Biochemist: This site on an OB domain-containing protein from Methanococcales mixes exposed aromatic rings with charged side chains. How can an antibody Fv cover the rings while satisfying the charges?

The target: MRIPAKKIPINEITSGEFVETEGQWESNYIVTKTSKQVSRVAIYGIIVSKYTNTAKEFCSVTVEDLTGDIRVSGFKGMAKKLETFKKGDVVLVVGRLRKDLKENIYVFPEIVREVEADEFFLNVFENY

The starting Fv: VH: QVQLVQSGAEVKKPGSSVKVSCKASGYTTNDYLISWVRQAPGQGLEWMGRILIVFGTTNYAQKFQGRVTITADKSTSTAYMELSSLRSEDTAVYYCAREEIELGVLVDLQYWGQGTTVTVSS VL: QSVLTQPPSASGTPGQRVTISCSGSSSLIGGALINWYQQLPGTAPKLLIYDGKKRPRGVPDRFSGSKSGTSASLAISGLQSEDEADYYCAASDYSSGNEVFGGGIKLTVL

In silico complex, binder last:
């Protein structure tokens, strides 16, 4: 069963409690401070930094919205997609939530695309 | 914290195969890599290959191409390394090691298993 | 064909700063980030430095990495007796994605 992506501010993701589910890694989720369970997210933001490890086909970007920042980390085809973006690009990111070694929540992306500034502002002001 | 626990020591005859397991415990995801590294007695570290867990894709060192097979079972968080056509020169300690994401960066081979001694003798 | 070369041994006295070297092709060291591992006798290797100069949690700042041209270096300041170990450099080969280890260098303290 596919869980729909939720439009959500970055600070609501990063302040949530990560819950690991046994036996099904894709089912991991956060519990937000408003008690919502979220496993797939849609975020609008601006790319502020990028890290690439070409030998291992890995790329991550930092995306900021008006509430905070989050890392978006991908391998293989998605790493190549992330590499095409630059600092200052305005993007929509759709993906699943993961937790890193230091307990930071990040997005494992499914879709990343550039969006116009109008789309960014509409989605930020209407949903925040 | 991630902990890697490997299967026990093995004694094998030349021409046979060995399959070593590496089970991860603690927090884990599908977005990490497991490498296999061996060390013959008195010798240095030798990288054998790795698997990207999320896609099951592998890279093998040319020296082991055709003899090594690295696999993973996501449901048990266990990686396996099988080395075939064993020779006395394959006597070594075999380690699994894991790369993790930390603040959007790959931390290379941060967690290591305890090692598995494989002895090949006739 | 990528090879990382290390001298077989080095030595120092407690409190000293020592530098351990690693060399390779310009395409390997010049374009790649170098990792450093410490191996105490009878134990699994421990990551000291990744991405050229970053330290994982628990590695003291007296360990530092650098590179220049086709050479990479691990510096250990305030040398302690427990630093006596084997040290390996490593890099990922861009063209193959394979990991390459240097031959290792035995550091003797005093």
């Amino acid at each position: 069963m596919r869980i729909p992506a939720k439009k959500i501010p970055i600070n609501e993701i990063t302040s949530g409690e990560f819950v690991e589910t046994e036996g099904q890694w894709e089912s991991n989720y956060i519990v937000t401070k408003t008690s919502k369970q979220v496993s797939r997210v849609a975020i609008y933001g601006i790319i502020v930094s990028k890290y690439t490890n070409t030998a291992k086909e890995f790329c991550s970007v930092t995306v900021e919205d008006l509430t905070g920042d989050i890392r978006v980390s991908g391998f293989k085809g998605m790493a190549k997609k992330l590499e095409t973006f630059k600092k200052g690009d305005v993007v929509l990111v759709v993906g699943r939530l993961r937790k890193d070694l230091k307990e930071n929540i990040y997005v494992f992306p499914e879709i990343v695309r550039e969006v116009e500034a109008d789309e960014f502002f509409l989605n930020v002001f209407e949903n925040y | 914290q991630v902990q890697l626990v490997q299967s026990g020591a093995e004694v094998k005859k030349p021409g046979s195969s060995v399959k070593v397991s590496c089970k991860a415990s603690g927090y884990t995801t599908n977005d990490y890599l497991i490498s296999w590294v061996r060390q013959a007695p008195g010798q240095g570290l030798e990288w054998m290959g790795r698997i990207l867990i999320v896609f099951g894709t592998t890279n093998y060192a040319q020296k082991f191409q055709g003899r090594v097979t690295i696999t993973a079972d996501k449901s048990t968080s266990t990686a396996y390394m099988e080395l075939s056509s064993l020779r006395s020169e394959d006597t070594a300690v075999y380690y699994c090691a894991r790369e993790e994401i930390e603040l959007g960066v790959l931390v290379d081979l941060q967690y290591w298993g305890q090692g598995t001694t494989v002895t090949v003798s006739s | 064909q990528s090879v990382l070369t290390q001298p077989p041994s080095a030595s120092g006295t407690p409190g000293q700063r020592v530098t351990i070297s690693c060399s390779g092709s310009s395409s390997l060291i010049g374009g790649a980030l170098i990792n450093w591992y410490q191996q105490l006798p009878g134990t699994a290797p421990k990551l000291l430095i990744y991405d050229g100069k970053k330290r994982p949690r628990g590695v003291p700042d007296r360990f530092s990495g650098s590179k220049s041209g086709t050479s990479a270096s691990l510096a250990i300041s305030g040398l302690q007796s427990e630093d006596e170990a084997d040290y390996y450099c490593a890099a990922s080969d861009y063209s193959s994605g394979n990991e390459v280890f240097g031959g290792g260098i035995k550091l003797t303290v005093l």

Structural biologist: We can compare each step with the template, the best design so far, numbering each chain sequentially. Every structure, gain, loss and unchanged result here is computed, not measured.

Biochemist: First comes heavy-chain R50Y+G104N. Arg50 grazes target Ala55 and Lys56, and the Gly104 backbone hydrogen-bonds to target Ser60.

Structural biologist: Computed binding goes down sharply, and no reliable complex emerges. Position 104 may lack room for a side chain, though either substitution could be responsible.

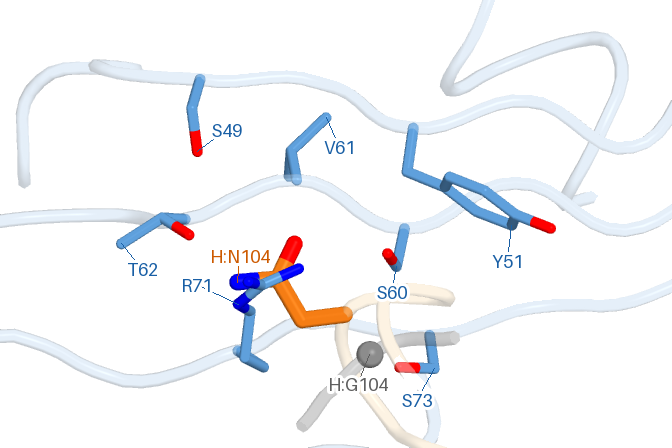
Heavy-chain G104N overlaid on the template pose near target Tyr51, Ser60 and Arg71, with the old residue gray, the new orange and the target blue. Throughout, dashed lines are the polar contacts of just the one model drawn; the discussion ignores those that don't recur across predictions.

Biochemist: What about heavy-chain L103I + light-chain D93N? Leu103 touches target Asn104 and makes backbone hydrogen bonds to Arg71 and Asp100; Asp93 skims target Ala55.

Structural biologist: The pair scores below the template. Ile103 keeps the Asp100 bond, loses the Arg71 bond and leans on target Lys102, while Asn93 still skims Ala55. Branching near the backbone may distort CDR-H3.

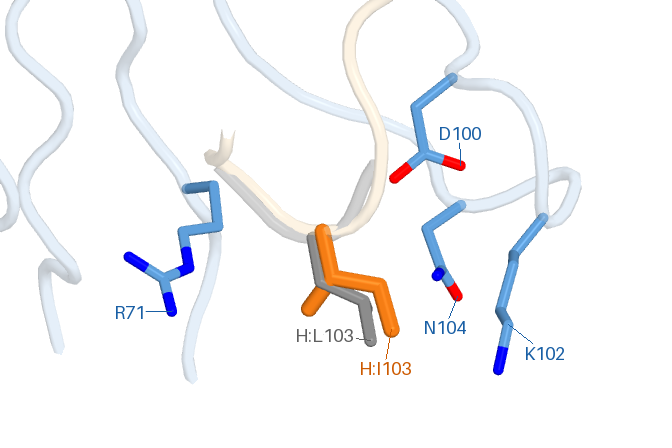
Heavy-chain L103I beside target Arg71, Asp100, Lys102 and Asn104.

Biochemist: And heavy-chain G26D+R50K? Gly26 has no lasting contact, and Arg50 lies near target Ala55 and Lys56.

Structural biologist: That is predicted to be severely damaging, leaving the binding geometry uncertain. Lysine preserves the charge, so arginine's shape or glycine's flexibility may matter.

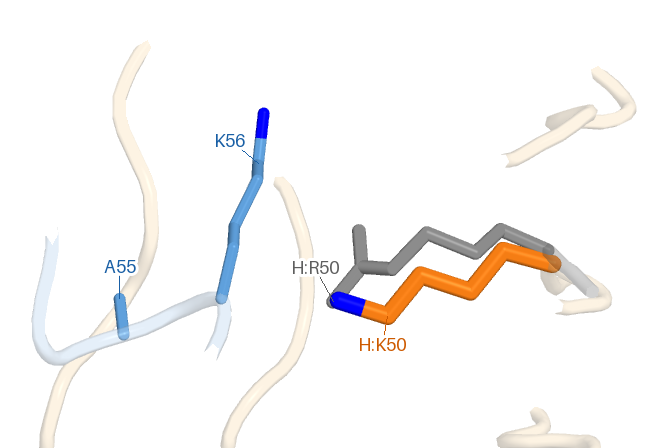
Heavy-chain R50K overlaid on the template pose near target Ala55 and Lys56.

Biochemist: Next is heavy-chain Y27Q + light-chain R57F. Tyr27 rests against target Glu20 and Lys99; Arg57 brushes target Leu101 and Lys102.

Structural biologist: Computed binding is about unchanged, so the template stays. Gln27 hydrogen-bonds to Glu20 and Phe57 brushes Lys102, but heavy-chain Glu102 loses its salt bridge to that lysine. Gains and losses may cancel.

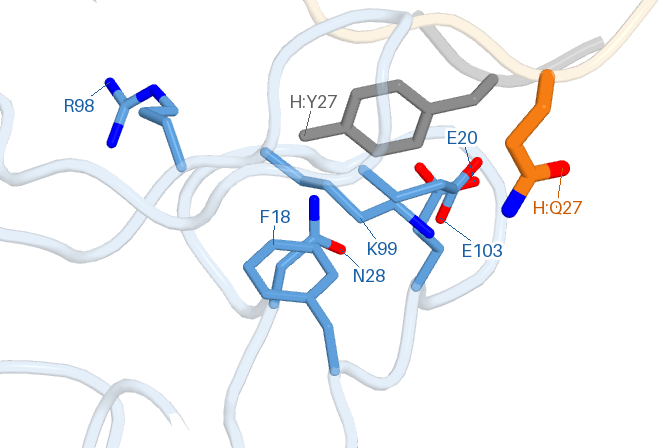
Heavy-chain Y27Q near target Phe18, Glu20 and Lys99.

Biochemist: How about heavy-chain Y27P+E100I+L106P? Besides Tyr27's contacts, Glu100 touches target Leu101, and Leu106 nestles against target Lys56, Phe58 and Phe75.

Structural biologist: It badly underperforms in silico and cannot be placed reliably. The prolines could bend both contact loops out of shape.

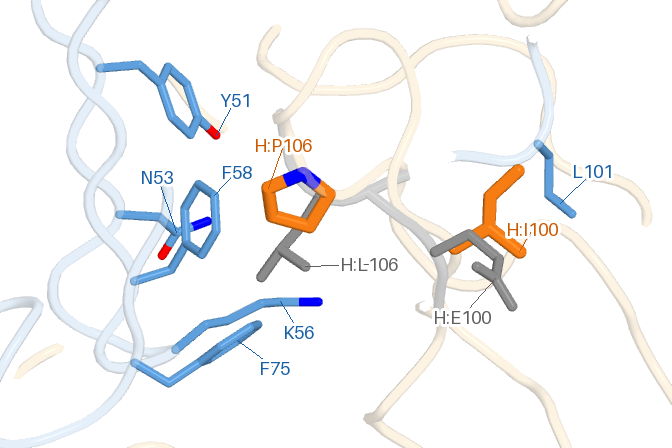
Heavy-chain L106P+E100I with target Lys56, Phe58, Phe75 and Leu101.

Biochemist: Take heavy-chain N30D+V105D+L106Y. Asn30 hydrogen-bonds to target Trp25, Val105 meets target Tyr51, and Leu106 covers the phenylalanines.

Structural biologist: It scores far below the template, with no trustworthy arrangement. Tyrosine may crowd leucine's space, and aspartates beside aromatic rings may be costly to strip of water.

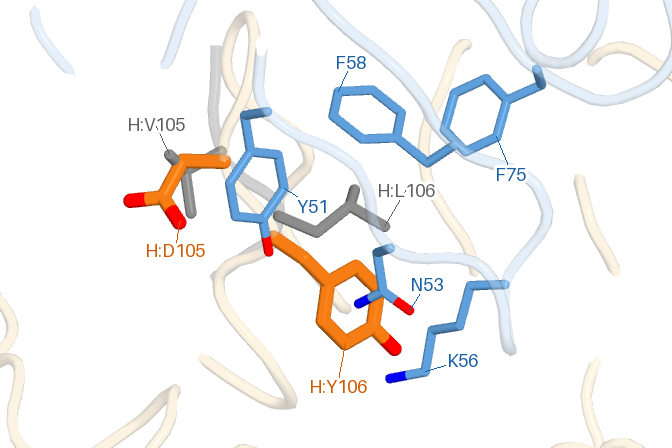
Heavy-chain L106Y+V105D overlaid on the template pose near target Tyr51, Phe58 and Phe75.

Biochemist: Then heavy-chain E102V+L106D + light-chain A32M? Glu102 pairs with target Lys102, Leu106 occupies the aromatic patch, and Ala32 makes no consistent contact.

Structural biologist: Computed binding goes down steeply, and the model settles on no dependable complex. Removing a salt bridge while putting charge against hydrophobic rings is a plausible cause.

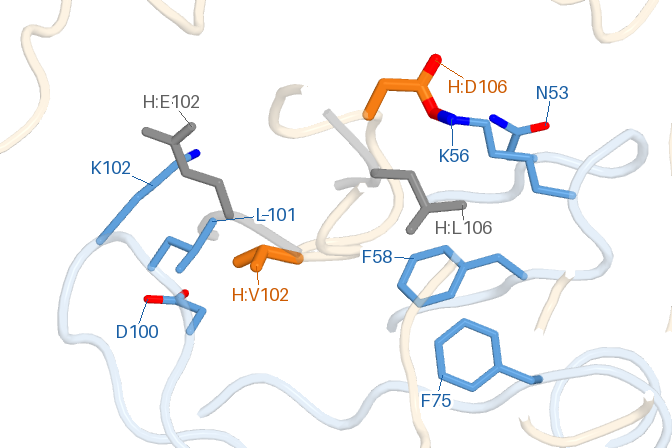
Heavy-chain L106D+E102V with target Phe58, Phe75, Leu101 and Lys102.

Biochemist: What of heavy-chain L103D+V105R+L106D? The original residues touch target Asn104, Tyr51 and the phenylalanine patch, respectively.

Structural biologist: The combination is predicted to be highly damaging, and its contacts cannot be assigned. Every step replacing Leu106 has fared poorly, casting suspicion there, although it never changes alone.

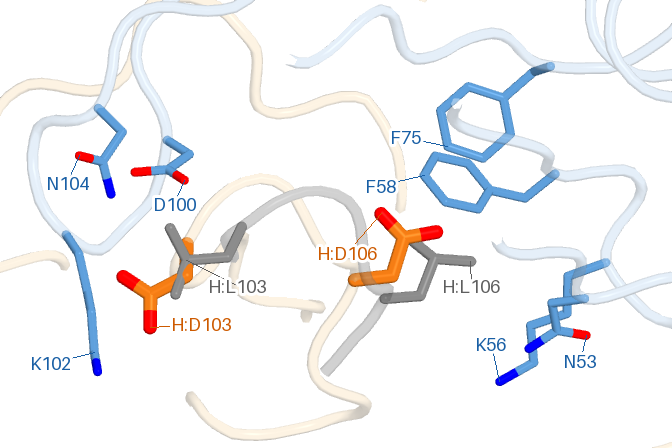
Heavy-chain L106D+L103D overlaid on the template pose near target Phe58, Phe75, Lys102 and Asn104.

Biochemist: Now heavy-chain L103D + light-chain G97K. Leu103 bonds through its backbone to target Arg71 and Asp100; Gly97 grazes target Ala55.

Structural biologist: Computed binding goes up, making this the template. Asp103 keeps those bonds and adds a salt bridge to Arg71, while Lys97 pairs with target Glu57. Complementary charges probably help, but the credit is shared.

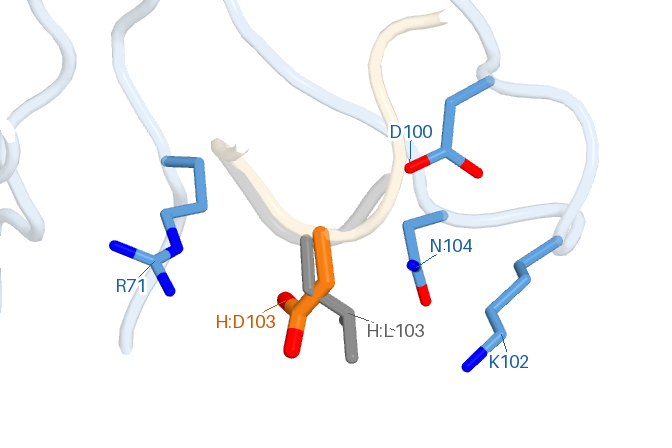
Heavy-chain L103D beside target Arg71, Asp100, Lys102 and Asn104.

Biochemist: And heavy-chain F55Y+E99D+V105R? Phe55 lies against target Phe75 and Lys76, Glu99 pairs with target Lys56, and Val105 touches target Tyr51.

Structural biologist: It greatly outperforms the template in silico and replaces it. Each new residue keeps those partners. Elsewhere, heavy-chain Tyr27 gains target Phe18, heavy-chain Leu33 meets Lys56, and heavy-chain Ile101 bonds backbone to backbone with target Leu101, though some other contacts disappear. The loops may seat better, but the contacts don't single out a cause. With Asp103 and Arg105 both accepted, Asp106 looks the likely culprit in their earlier combination.

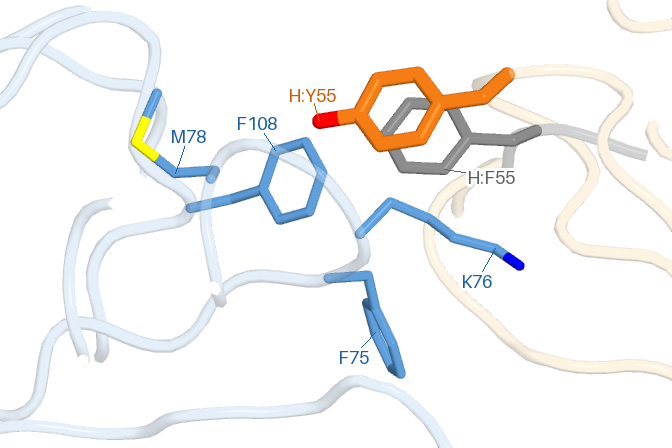
Heavy-chain F55Y near target Phe75, Lys76 and Phe108.

Biochemist: Consider heavy-chain T29F + light-chain Y94P+S96T. Thr29 contacts target Arg98, Tyr94 contacts target Thr54, and Ser96 has no regular partner.

Structural biologist: This scores far below the template. Pro94 still reaches Thr54 and Thr96 stays free, but Phe29 loses Arg98, and heavy-chain Tyr27 loses target Phe18, Glu20 and its hydrogen bond to Lys99. The bulky ring may displace CDR-H1.

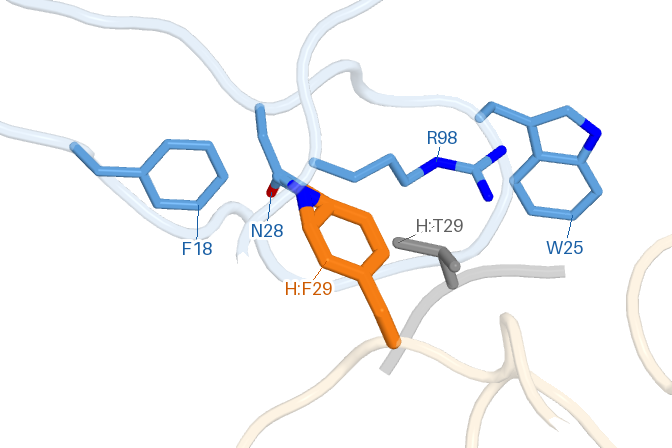
Heavy-chain T29F near target Phe18, Trp25 and Arg98.

Biochemist: What happens with heavy-chain N59H + light-chain K97V? Asn59 skims target Lys76, and Lys97 pairs with target Glu57.

Structural biologist: The pair is predicted to be tolerated, without displacing the template. His59 has no persistent contact, and Val97 rests on target Ala55. The Glu57 salt bridge therefore seems dispensable.

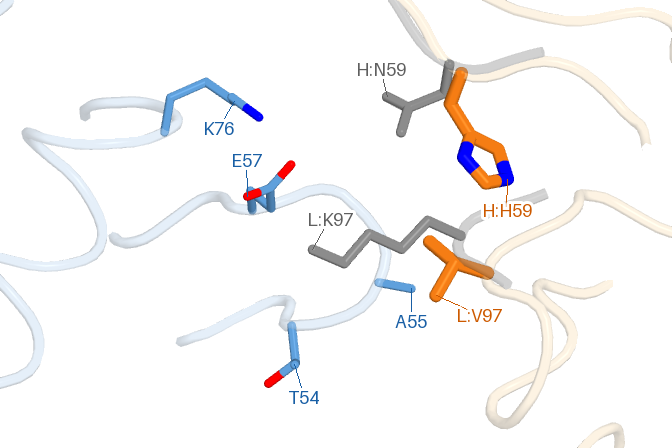
Light-chain K97V and heavy-chain N59H with target Ala55, Glu57 and Lys76.

Biochemist: And heavy-chain G104Y+L106M? Gly104 lightly touches target strand residues including Ser60 and Arg71; Leu106 fits against target Asn53, Lys56, Phe58 and Phe75.

Structural biologist: Computed binding goes down a long way. Tyr104 makes only glancing contacts, Met106 trades packing for backbone hydrogen bonds to target Tyr51 and Lys56, and heavy-chain Ile101 loses its backbone bond. Tyrosine may force the loop outward, though methionine could contribute.

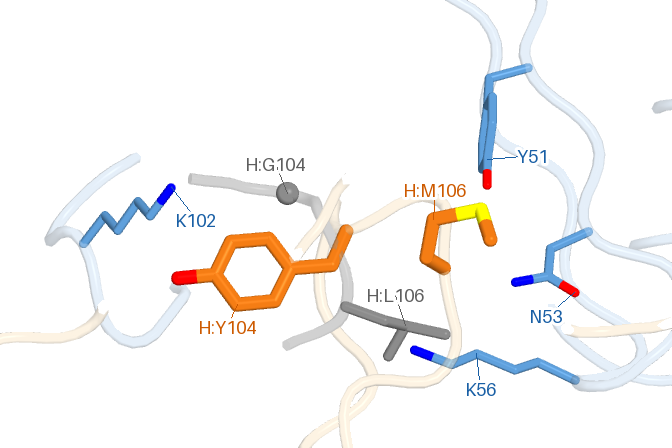
Heavy-chain L106M+G104Y, with the template overlaid on the new pose, near target Tyr51, Asn53 and Lys56.

Biochemist: How does heavy-chain T28A+D108G fare? Thr28 touches target Trp25, and Asp108 forms a salt bridge with target Lys56.

Structural biologist: It underperforms in silico. Ala28 makes a backbone hydrogen bond to target Asn28, while Gly108 hardly reaches Lys56. The lost packing and charge pairing probably outweigh that new bond.

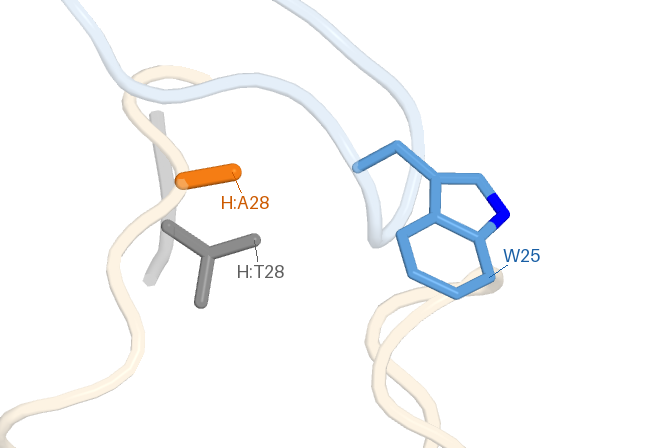
Heavy-chain T28A beside target Trp25.

Biochemist: Which design comes out best?

Structural biologist: The one carrying heavy-chain F55Y+E99D+L103D+V105R and light-chain G97K. It scores far above the start, with a confidently predicted interface.

Its sequence: VH: QVQLVQSGAEVKKPGSSVKVSCKASGYTTNDYLISWVRQAPGQGLEWMGRILIVYGTTNYAQKFQGRVTITADKSTSTAYMELSSLRSEDTAVYYCARDEIEDGRLVDLQYWGQGTTVTVSS VL: QSVLTQPPSASGTPGQRVTISCSGSSSLIGGALINWYQQLPGTAPKLLIYDGKKRPRGVPDRFSGSKSGTSASLAISGLQSEDEADYYCAASDYSSKNEVFGGGIKLTVL

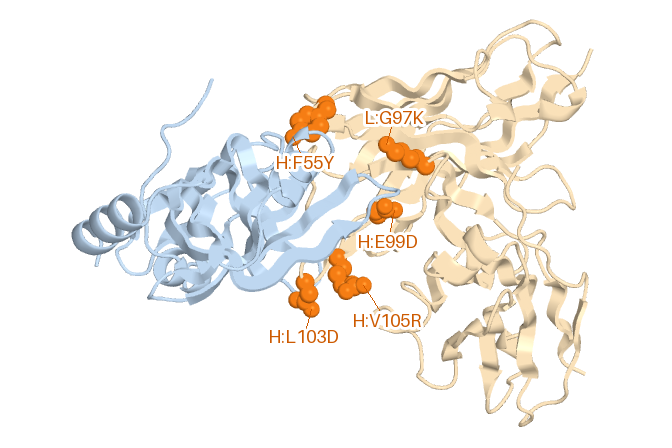
The final complex, with the target pale blue, the binder pale orange and side chains differing from the start as orange spheres.

Biochemist: So what does this target want?

Structural biologist: The predictions favor an interface led by the heavy chain. Hydrophobic Ile101 and Leu106 cover the patch around target Phe58, while acidic heavy-chain residues meet the surrounding positive charges: Asp31 pairs with target Arg98, Asp99 and Asp108 with target Lys56, and Glu102 and Asp103 with target Lys102, Asp103's salt-bridge partner in the final model. Heavy-chain Tyr27, Tyr55 and Arg105 add packing, though position 27, like light-chain 97, appears to allow alternatives.

They also favor keeping heavy-chain Arg50 and the small Gly104 and Thr29, and avoiding proline, charge or a ring at heavy-chain 106. Since substitutions always come in groups, these preferences for individual positions remain inferences.